Designing a nanobody against a transcriptional regulator

The site on this target, a transcriptional regulator from Pseudomonadota, mixes nonpolar side chains with charged ones, many of them arginines. A binder has to cover the nonpolar surface while paying for any water it strips from the charges nearby.

The target, possibly one domain of a larger protein, has this sequence: MSLKKALKAVGGPSQLAGRIGVTAQAVCQWKKVPAGRVLAVERVSGVSRSDLRPDLYPPEIDRTRTGGVAL

The starting binder is a nanobody (VHH): QVQLQESGGGLVQAGGSLRLSCAASGSTFTFDLMGWYRQAPGKLRELVAAIDIDGETAYADSVKGRFTISRDNAKNTVYLQMNSLKAEDTAVYYCNAIYERDDPVYPYWGQGTQVTVSS

In silico complex, binder last:
């Protein structure tokens, strides 16, 4: 659960929300980092985009369908 | 319904610049994530650059400092400014966009535009 890792790294939902410019309510409702917020969360938390959303940024060996990192 | 159309590719001298555009049509929504991939002959398609809804960007190491991705949400368009072009940048460049309402992710792809860098 890489969202939990990101929350721990920044000090909780309110801290994450404040750093990326969303409401704490929105962060508290997330089950996973939304596709549109992944890069921002990576920047503020240090948790990699591939950890946050491996379905959008798969490990470098998953190239069969998209020819590279899938978005 | 939703279609991505790339433009701006072509033949350019090494050291030159090109600006790629990719316009989305048929959508009534803002894409969560937009990006550019490229594929050279005999190679796998690779991520070149991505930009999220917050405007945060990511670049392949090979293009950092030379390429800039940007987006215009009002026009549903993503751009790739390519400066200091090298022969190894020769490839077909594909636009990609992700719209995530709920699960699952729904990716859209353009048909690609050829960029050829001559020495």
């Amino acid at each position: 659960m890489s969202l939990k890792k990101a929350l721990k790294a920044v000090g909780g939902p309110s801290q994450l929300a404040g750093r990326i410019g969303v409401t704490a309510q929105a962060v508290c409702q997330w089950k996973k980092v939304p596709a549109g917020r992944v890069l921002a969360v990576e920047r503020v938390s240090g948790v990699s985009r591939s950890d946050l959303r491996p379905d959008l940024y798969p490990p470098e060996i998953d190239r069969t369908r998209t020819g590279g990192v899938a978005l | 319904q939703v279609q991505l159309q790339e433009s701006g590719g072509g033949l350019v001298q090494a050291g030159g610049s090109l600006r790629l555009s990719c316009a989305a049509s048929g959508s009534t929504f803002t894409f969560d994530l937009m990006g550019w991939y490229r594929q050279a002959p005999g190679k796998l398609r690779e991520l070149v650059a991505a930009i999220d809804i917050d405007g945060e960007t990511a670049y392949a190491d090979s293009v950092k400092g030379r390429f800039t991705i940007s987006r215009d949400n009002a026009k549903n368009t993503v751009y790739l400014q390519m400066n200091s072009l090298k022969a190894e940048d020769t490839a077909v460049y594909y636009c990609n966009a992700i719209y995530e309402r709920d699960d699952p992710v729904y990716p859209y792809w353009g048909q690609g535009t050829q960029v050829t860098v001559s020495s």

Residues are numbered sequentially along each chain, without an antibody numbering scheme. Every structure and outcome here is a computed prediction that no experiment has checked. Each candidate applies edits to the binder that is the running best, initially the starting design, and is compared with it.

1. Editing alanine 58 to leucine, in CDR2, leaves the rank about the same. Binder Ala58 rests against target Leu39, and the longer leucine also reaches target Arg49 and Tyr57. The extra contacts bring no evident benefit, so the starting design remains the running best.

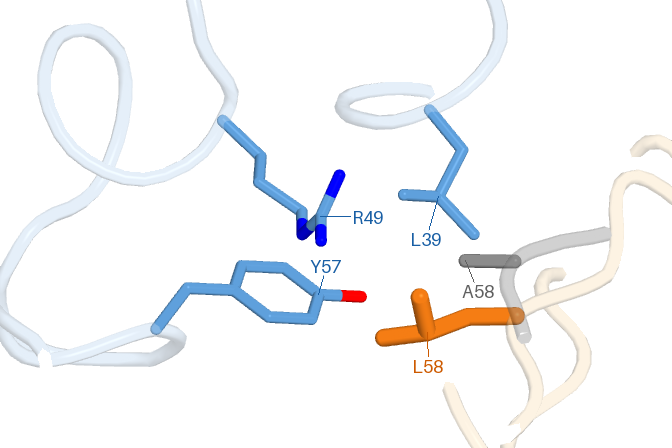
Alanine 58 to leucine is shown with the old side chain in gray, the new one in orange, and target Leu39, Arg49 and Tyr57 in blue. These views use one predicted model apiece and draw its polar contacts as dashes; a bond that most other predictions lack is treated as absent in the text.

2. With isoleucine 98 to arginine and glutamate 100 to arginine, both in CDR3, the candidate ranks lower and is dropped. Binder Ile98 only grazes the target, but Glu100 lies against target Ala35, hydrogen-bonds to its backbone and forms a salt bridge with target Arg53. The edited binder cannot be placed reliably. Repulsion from an arginine-rich site is plausible, though the edits' effects cannot be separated.

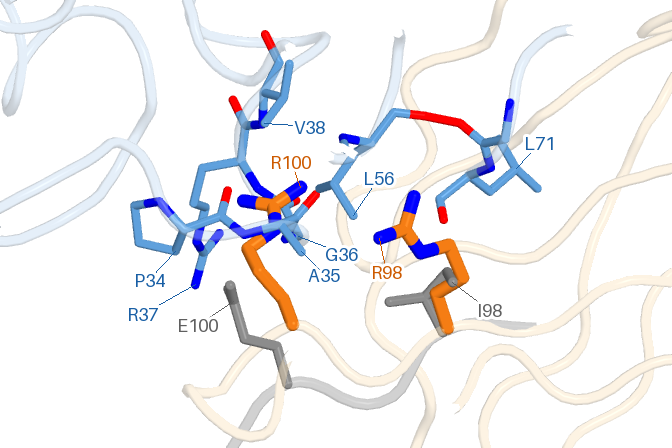
Isoleucine 98 to arginine and glutamate 100 to arginine are overlaid on the earlier pose, near target Ala35, Asp55 and Leu56.

3. Aspartate 103 to tyrosine, in CDR3, underperforms in silico, so the aspartate stays. Binder Asp103 forms a salt bridge with target Lys32, and with tyrosine there the binding geometry becomes uncertain. Since this is a single edit, it suggests that the charge pair matters.

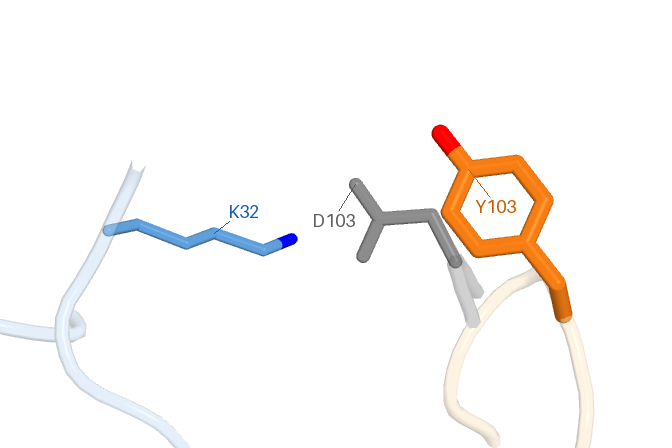
Aspartate 103 to tyrosine is shown with target Lys32.

4. Aspartate 32 to tyrosine in CDR1, together with aspartate 52 to threonine in CDR2, is expected to give a weaker binder. Binder Asp32 touches target Ala35, while Asp52 meets target Gly36 and Leu39 and hydrogen-bonds to the backbone of Ala40. No dependable complex emerges afterward. A bulky ring or a lost hydrogen bond could be responsible, and neither edit is kept.

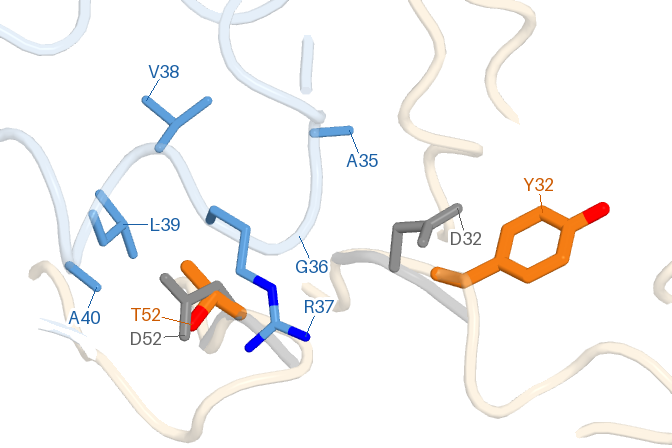
Aspartate 32 to tyrosine and aspartate 52 to threonine are overlaid on the earlier pose, beside target Ala35 through Ala40.

5. The candidate with leucine 33 to valine in CDR1 and alanine 50 to leucine in CDR2 ranks higher and becomes the running best. Binder Ala50 hardly reaches target Leu39 and Tyr57, whereas Leu50 sits against both and against Arg49. Binder Val33 only brushes target Tyr57, which Leu33 contacted. The pose shifts, and binder Asp52 loses its hydrogen bond and close contacts. Leu50 may cover the nonpolar patch better while valine makes room, but the gain belongs to the pair.

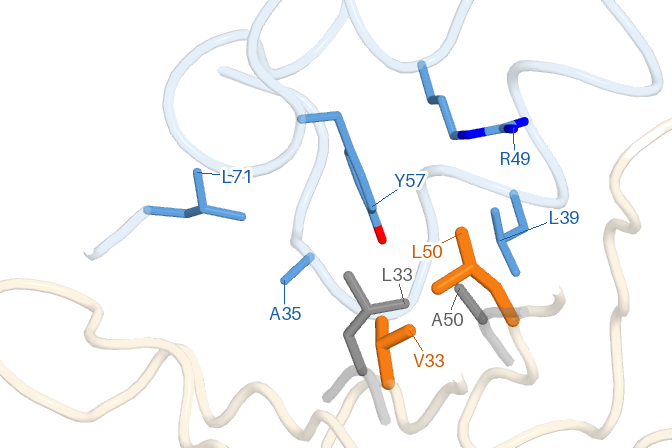
Leucine 33 to valine and alanine 50 to leucine appear with target Ala35, Leu39, Arg49 and Tyr57.

6. Leucine 50 to isoleucine, combined with valine 105 to tyrosine in CDR3, is inferior by the score and is set aside. Binder Ile50 keeps target Leu39 and Tyr57 but loses Arg49. Binder Tyr105 retains valine's contact with target Leu56 and adds one with Asp55, including a hydrogen bond to its backbone. In the shifted pose, binder Ala58 gains target Leu39, while binder Asp32 and Glu100 lose target Ala35 and Pro34, respectively. The gains apparently fail to offset the losses.

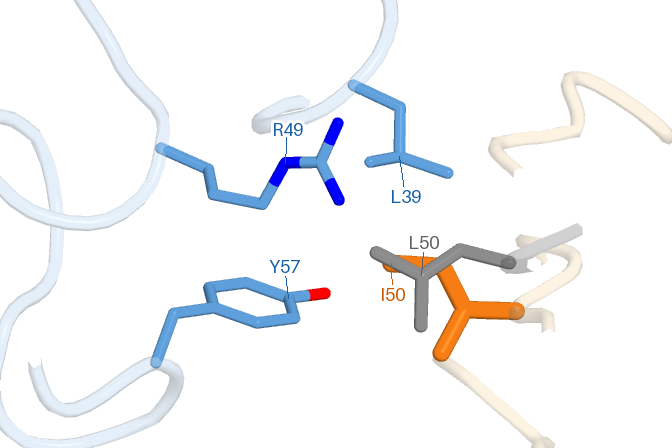
Leucine 50 to isoleucine is shown with target Leu39, Arg49 and Tyr57.

7. With valine 33 to tryptophan and, in CDR2, glutamate 56 to methionine, the nanobody is predicted to bind far more weakly. Binder Glu56 lies along target Leu39, Ala40 and Arg43, forming a salt bridge with the last that methionine cannot make. Tryptophan may also crowd the spot where binder Val33 makes only light contact. The model yields no reliable arrangement to distinguish these explanations, and both edits are discarded.

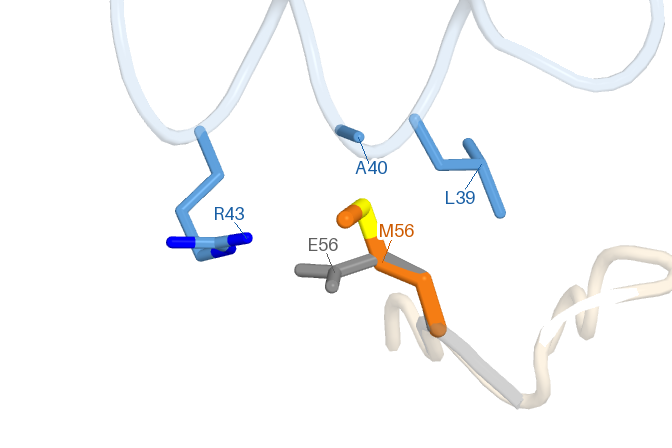
Glutamate 56 to methionine is overlaid on the earlier pose, with target Leu39, Ala40 and Arg43.

8. Aspartate 32 to leucine plus leucine 50 to tryptophan ranks far lower, leaving the running best unchanged. Beforehand, binder Asp32 contacts target Ala35, and Leu50 fits against target Leu39, Arg49 and Tyr57. Where the replacements sit is unresolved. The indole may be too large for this patch, or removing the aspartate may be costly.

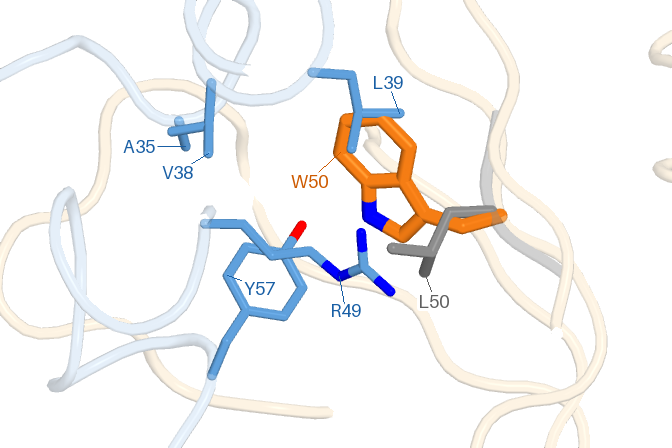
Leucine 50 to tryptophan is overlaid on the earlier pose, near target Leu39, Arg49 and Tyr57.

9. Proline 107 to arginine, in CDR3, outperforms the running best in silico by a wide margin and is carried forward. Binder Pro107 has no persistent contact, whereas Arg107 hydrogen-bonds to the backbone of target Leu56. Binder Glu100 loses its contact with target Pro34. The new bond is one possible explanation, but replacing proline also relaxes a backbone constraint, which may let the loop settle better.

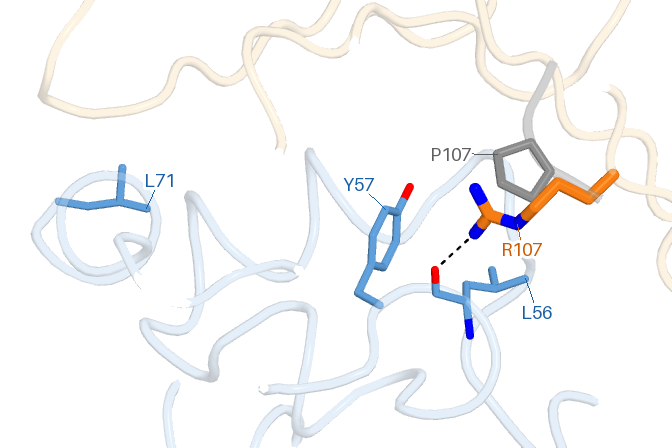
Proline 107 to arginine appears with target Leu56, Tyr57 and Leu71.

10. Threonine 57 to asparagine, in CDR2, is about level by the score and is not adopted. Both side chains merely skim target Leu39, so exchanging one small polar group for another probably changes little at the interface.

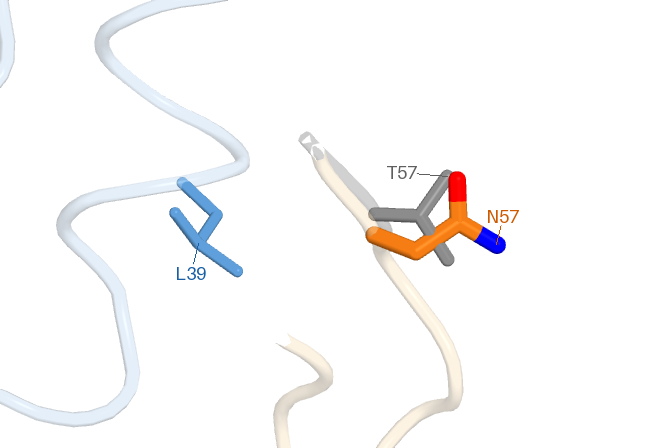
Threonine 57 to asparagine is shown beside target Leu39.

11. A much weaker binder is expected from glutamate 100 to tryptophan with arginine 107 to leucine, and neither is retained. The edits remove binder Glu100, which pairs with target Arg53 and bonds to the Ala35 backbone, and binder Arg107, which bonds to the backbone of target Leu56. The resulting complex is too uncertain to read, and this candidate alone cannot apportion the loss.

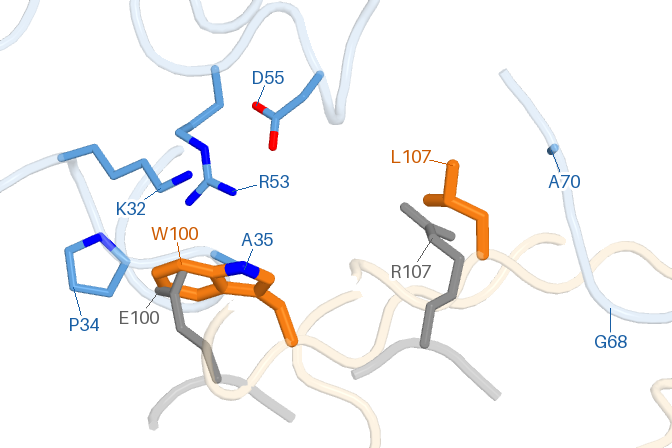
Glutamate 100 to tryptophan and arginine 107 to leucine appear with target residues including Ala35, Arg53 and Asp55.

12. Isoleucine 51 to leucine in CDR2, with glutamate 100 to arginine, is far inferior by the score and is dropped. Binder position 51 loses only a faint contact with target Leu39. Binder Arg100 gives up both the salt bridge to target Arg53 and the hydrogen bond to Ala35, which it now scarcely reaches. Binder Asp32 also loses target Ala35, although Asp52 gains target Leu39. The charge reversal is the likelier cause, but it is not isolated.

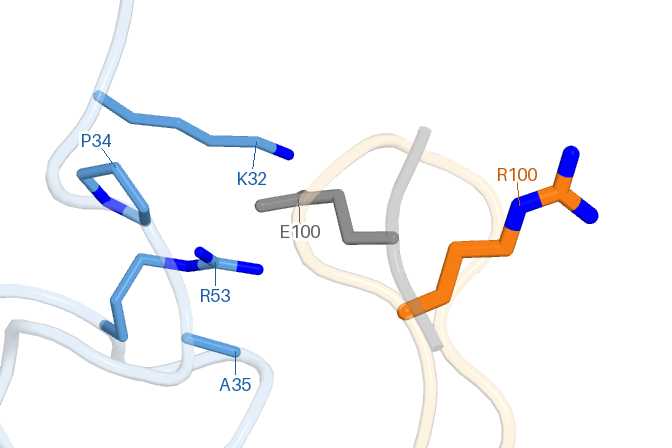
Glutamate 100 to arginine is shown with target Lys32, Pro34, Ala35 and Arg53.

13. On its own, arginine 107 to leucine ranks about the same, and arginine stays. The hydrogen bond to target Leu56 gives way to a glancing contact, the pose moves, and binder Leu50 loses target Arg49. That bond therefore seems dispensable, and the gain in candidate 9 may come from removing proline or lengthening the side chain. The result also points to Trp100 as the main liability in candidate 11.

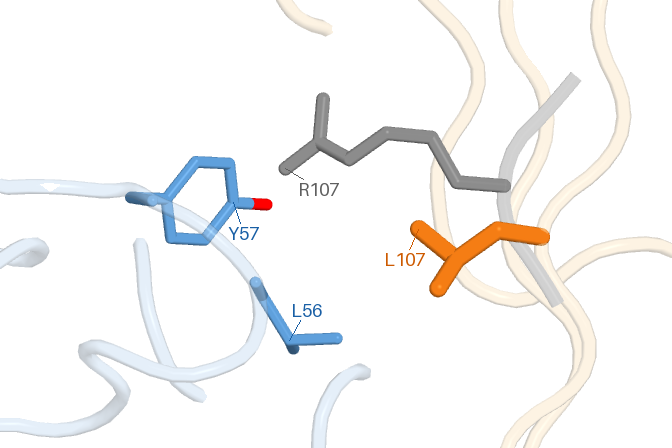
Arginine 107 to leucine appears beside target Leu56 and Tyr57.

14. Threonine 57 to leucine with alanine 58 to glutamate underperforms heavily in silico and is discarded. Binder position 57 loses its slight contact with target Leu39. Where Ala58 only grazed the surface, binder Glu58 forms a salt bridge with target Arg49 but also approaches target Glu42. Binder Leu50 loses Arg49 as well. Repulsion between the glutamates may outweigh the new bridge, a reason to check every neighbor of an added charge.

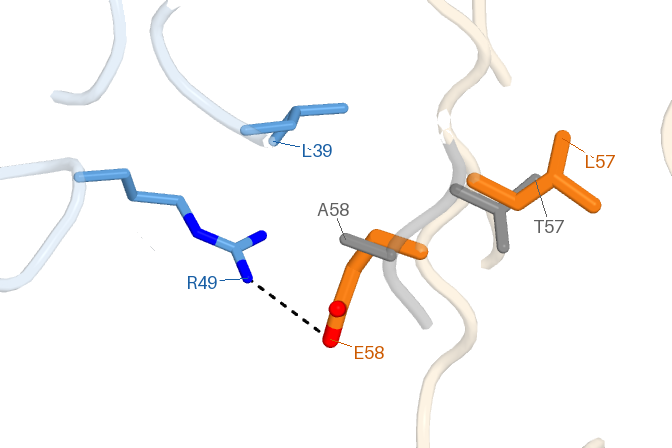
Threonine 57 to leucine and alanine 58 to glutamate are shown with target Leu39 and Arg49.

15. Carrying aspartate 32 to leucine and aspartate 52 to serine, the candidate is predicted to bind much more weakly and is set aside. In the running best, binder Asp32 contacts target Ala35, while Asp52 only skirts target Gly36, Leu39 and Ala40. The edited binder finds no clear placement. As in candidates 4 and 8, replacing Asp32 accompanies a loss, which suggests a role for it, although a second edit is always present.

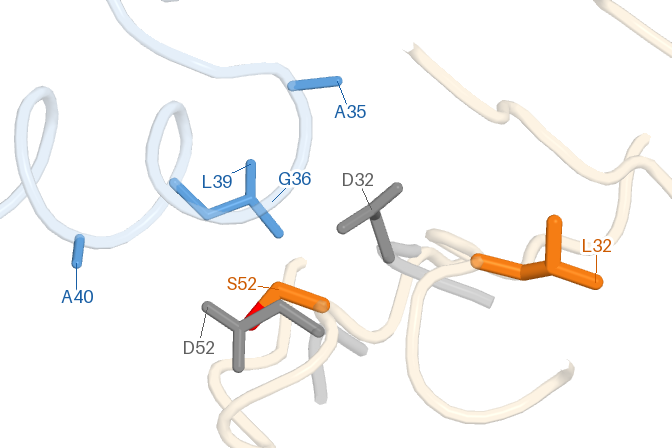
Aspartate 32 to leucine and aspartate 52 to serine appear with target Ala35, Gly36, Leu39 and Ala40.

16. Aspartate 52 to tyrosine and aspartate 103 to tyrosine together rank far lower, so both aspartates stay. Binder Tyr52 replaces light contacts with close ones to target Gly36, Leu39 and Tyr57, hydrogen-bonding to the last. However, the pose shifts, binder Leu50 loses target Leu39, Arg49 and Tyr57, and binder Tyr103 offers nothing in place of the bridge to target Lys32. Tyr52 may displace Leu50, and Tyr103 is already unfavorable alone in candidate 3.

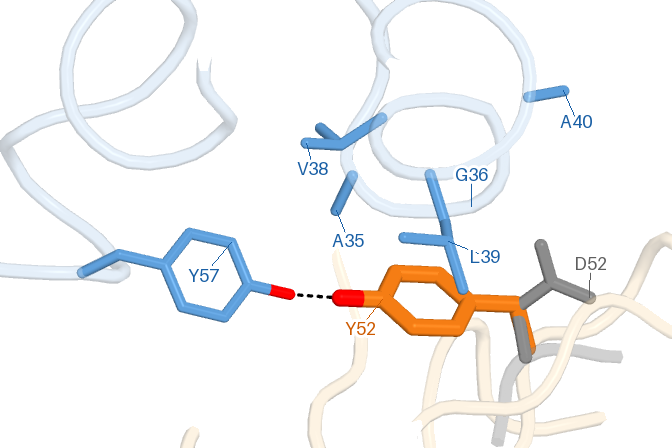
Aspartate 52 to tyrosine is shown with target residues including Gly36, Leu39 and Tyr57.

17. Valine 33 to leucine with alanine 58 to glutamate is greatly inferior by the score and is not kept. Binder Val33 lightly touches target Ala35 and Tyr57, as Ala58 does target Leu39 and Arg49. The new contacts cannot be assigned with confidence. The restored leucine might compete with binder Leu50, and the glutamate might again meet target Glu42.

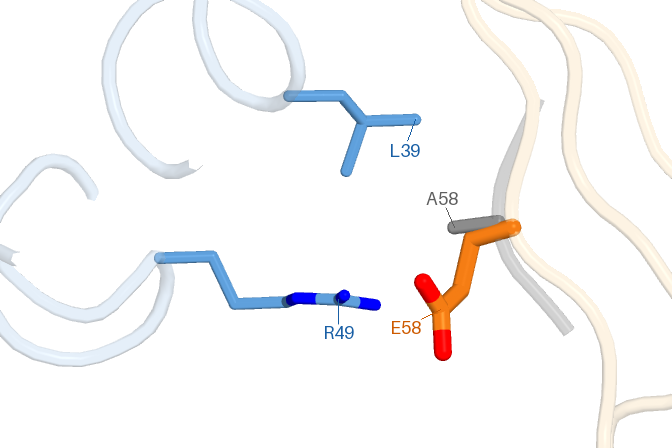
Alanine 58 to glutamate appears beside target Leu39 and Arg49.

18. With aspartate 54 to asparagine in CDR2 and alanine 58 to leucine, the candidate is predicted to bind more tightly and becomes the running best. Binder Asn54 gives up a salt bridge with target Arg37 and only brushes it and Gly36. Binder Leu58 turns alanine's marginal contacts with target Leu39 and Arg49 into close ones, while Leu50 loses Arg49. In the binder framework, Lys43 and Glu46 now meet target Thr66, and Arg45 makes a backbone hydrogen bond to target Arg63. Leu58 makes no clear difference in candidate 1, so the gain may depend on Asn54 or on the edits adopted in between.

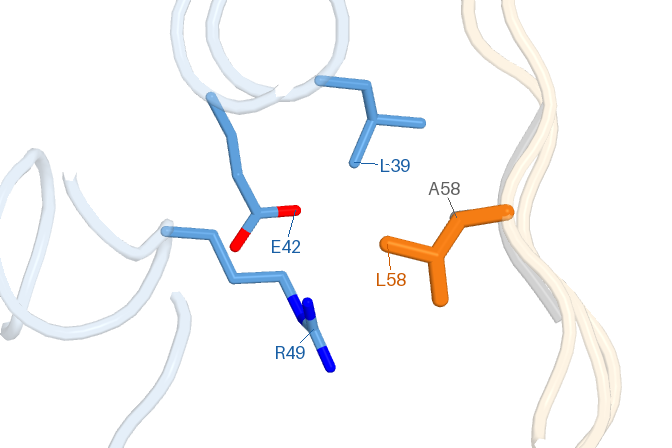
Alanine 58 to leucine is shown with target Leu39, Glu42 and Arg49.

Candidate 18 is the overall best and ranks far higher than the start, with a confidently predicted interface. It carries leucine 33 to valine, alanine 50 to leucine, aspartate 54 to asparagine, alanine 58 to leucine and proline 107 to arginine.

Its sequence is: QVQLQESGGGLVQAGGSLRLSCAASGSTFTFDVMGWYRQAPGKLRELVALIDINGETLYADSVKGRFTISRDNAKNTVYLQMNSLKAEDTAVYYCNAIYERDDPVYRYWGQGTQVTVSS

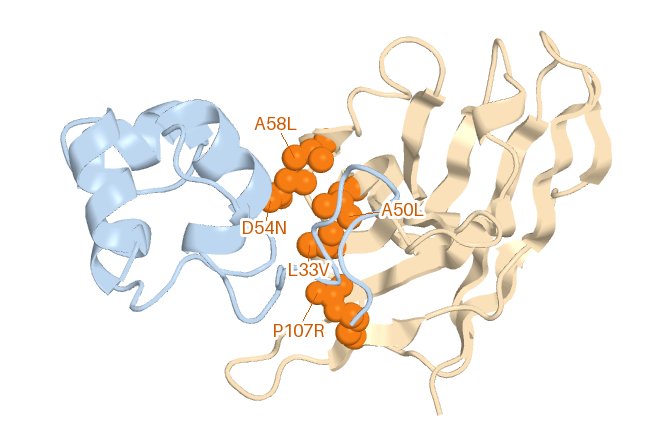
The whole final complex is shown with the target in pale blue, the binder in pale orange, and side chains that differ from the start as orange spheres.

Against this target, the predictions favor medium-sized nonpolar side chains flanked by well-placed acids. Binder Leu50 and Leu58, accompanied by the smaller Val33, cover the patch formed by target Leu39, Arg49 and Tyr57. Binder Glu56 and Glu100 pair with target Arg43 and Arg53, respectively. Asp103 is preferred to tyrosine, and Asp32 and Asp52 seem worth keeping, whereas binder position 54 can do without its charge.

Binder Ile98 and Val105 supply nonpolar contact with target Leu56, and the framework lies along the target loop from Ile61 to Ala70. At binder position 107, arginine is strongly favored over proline, and leucine serves about as well. The predictions disfavor designs with arginine or tryptophan at binder position 100, glutamate at 58, or large aromatic rings at 32, 33, 50 or 52, although these warnings all come from paired edits.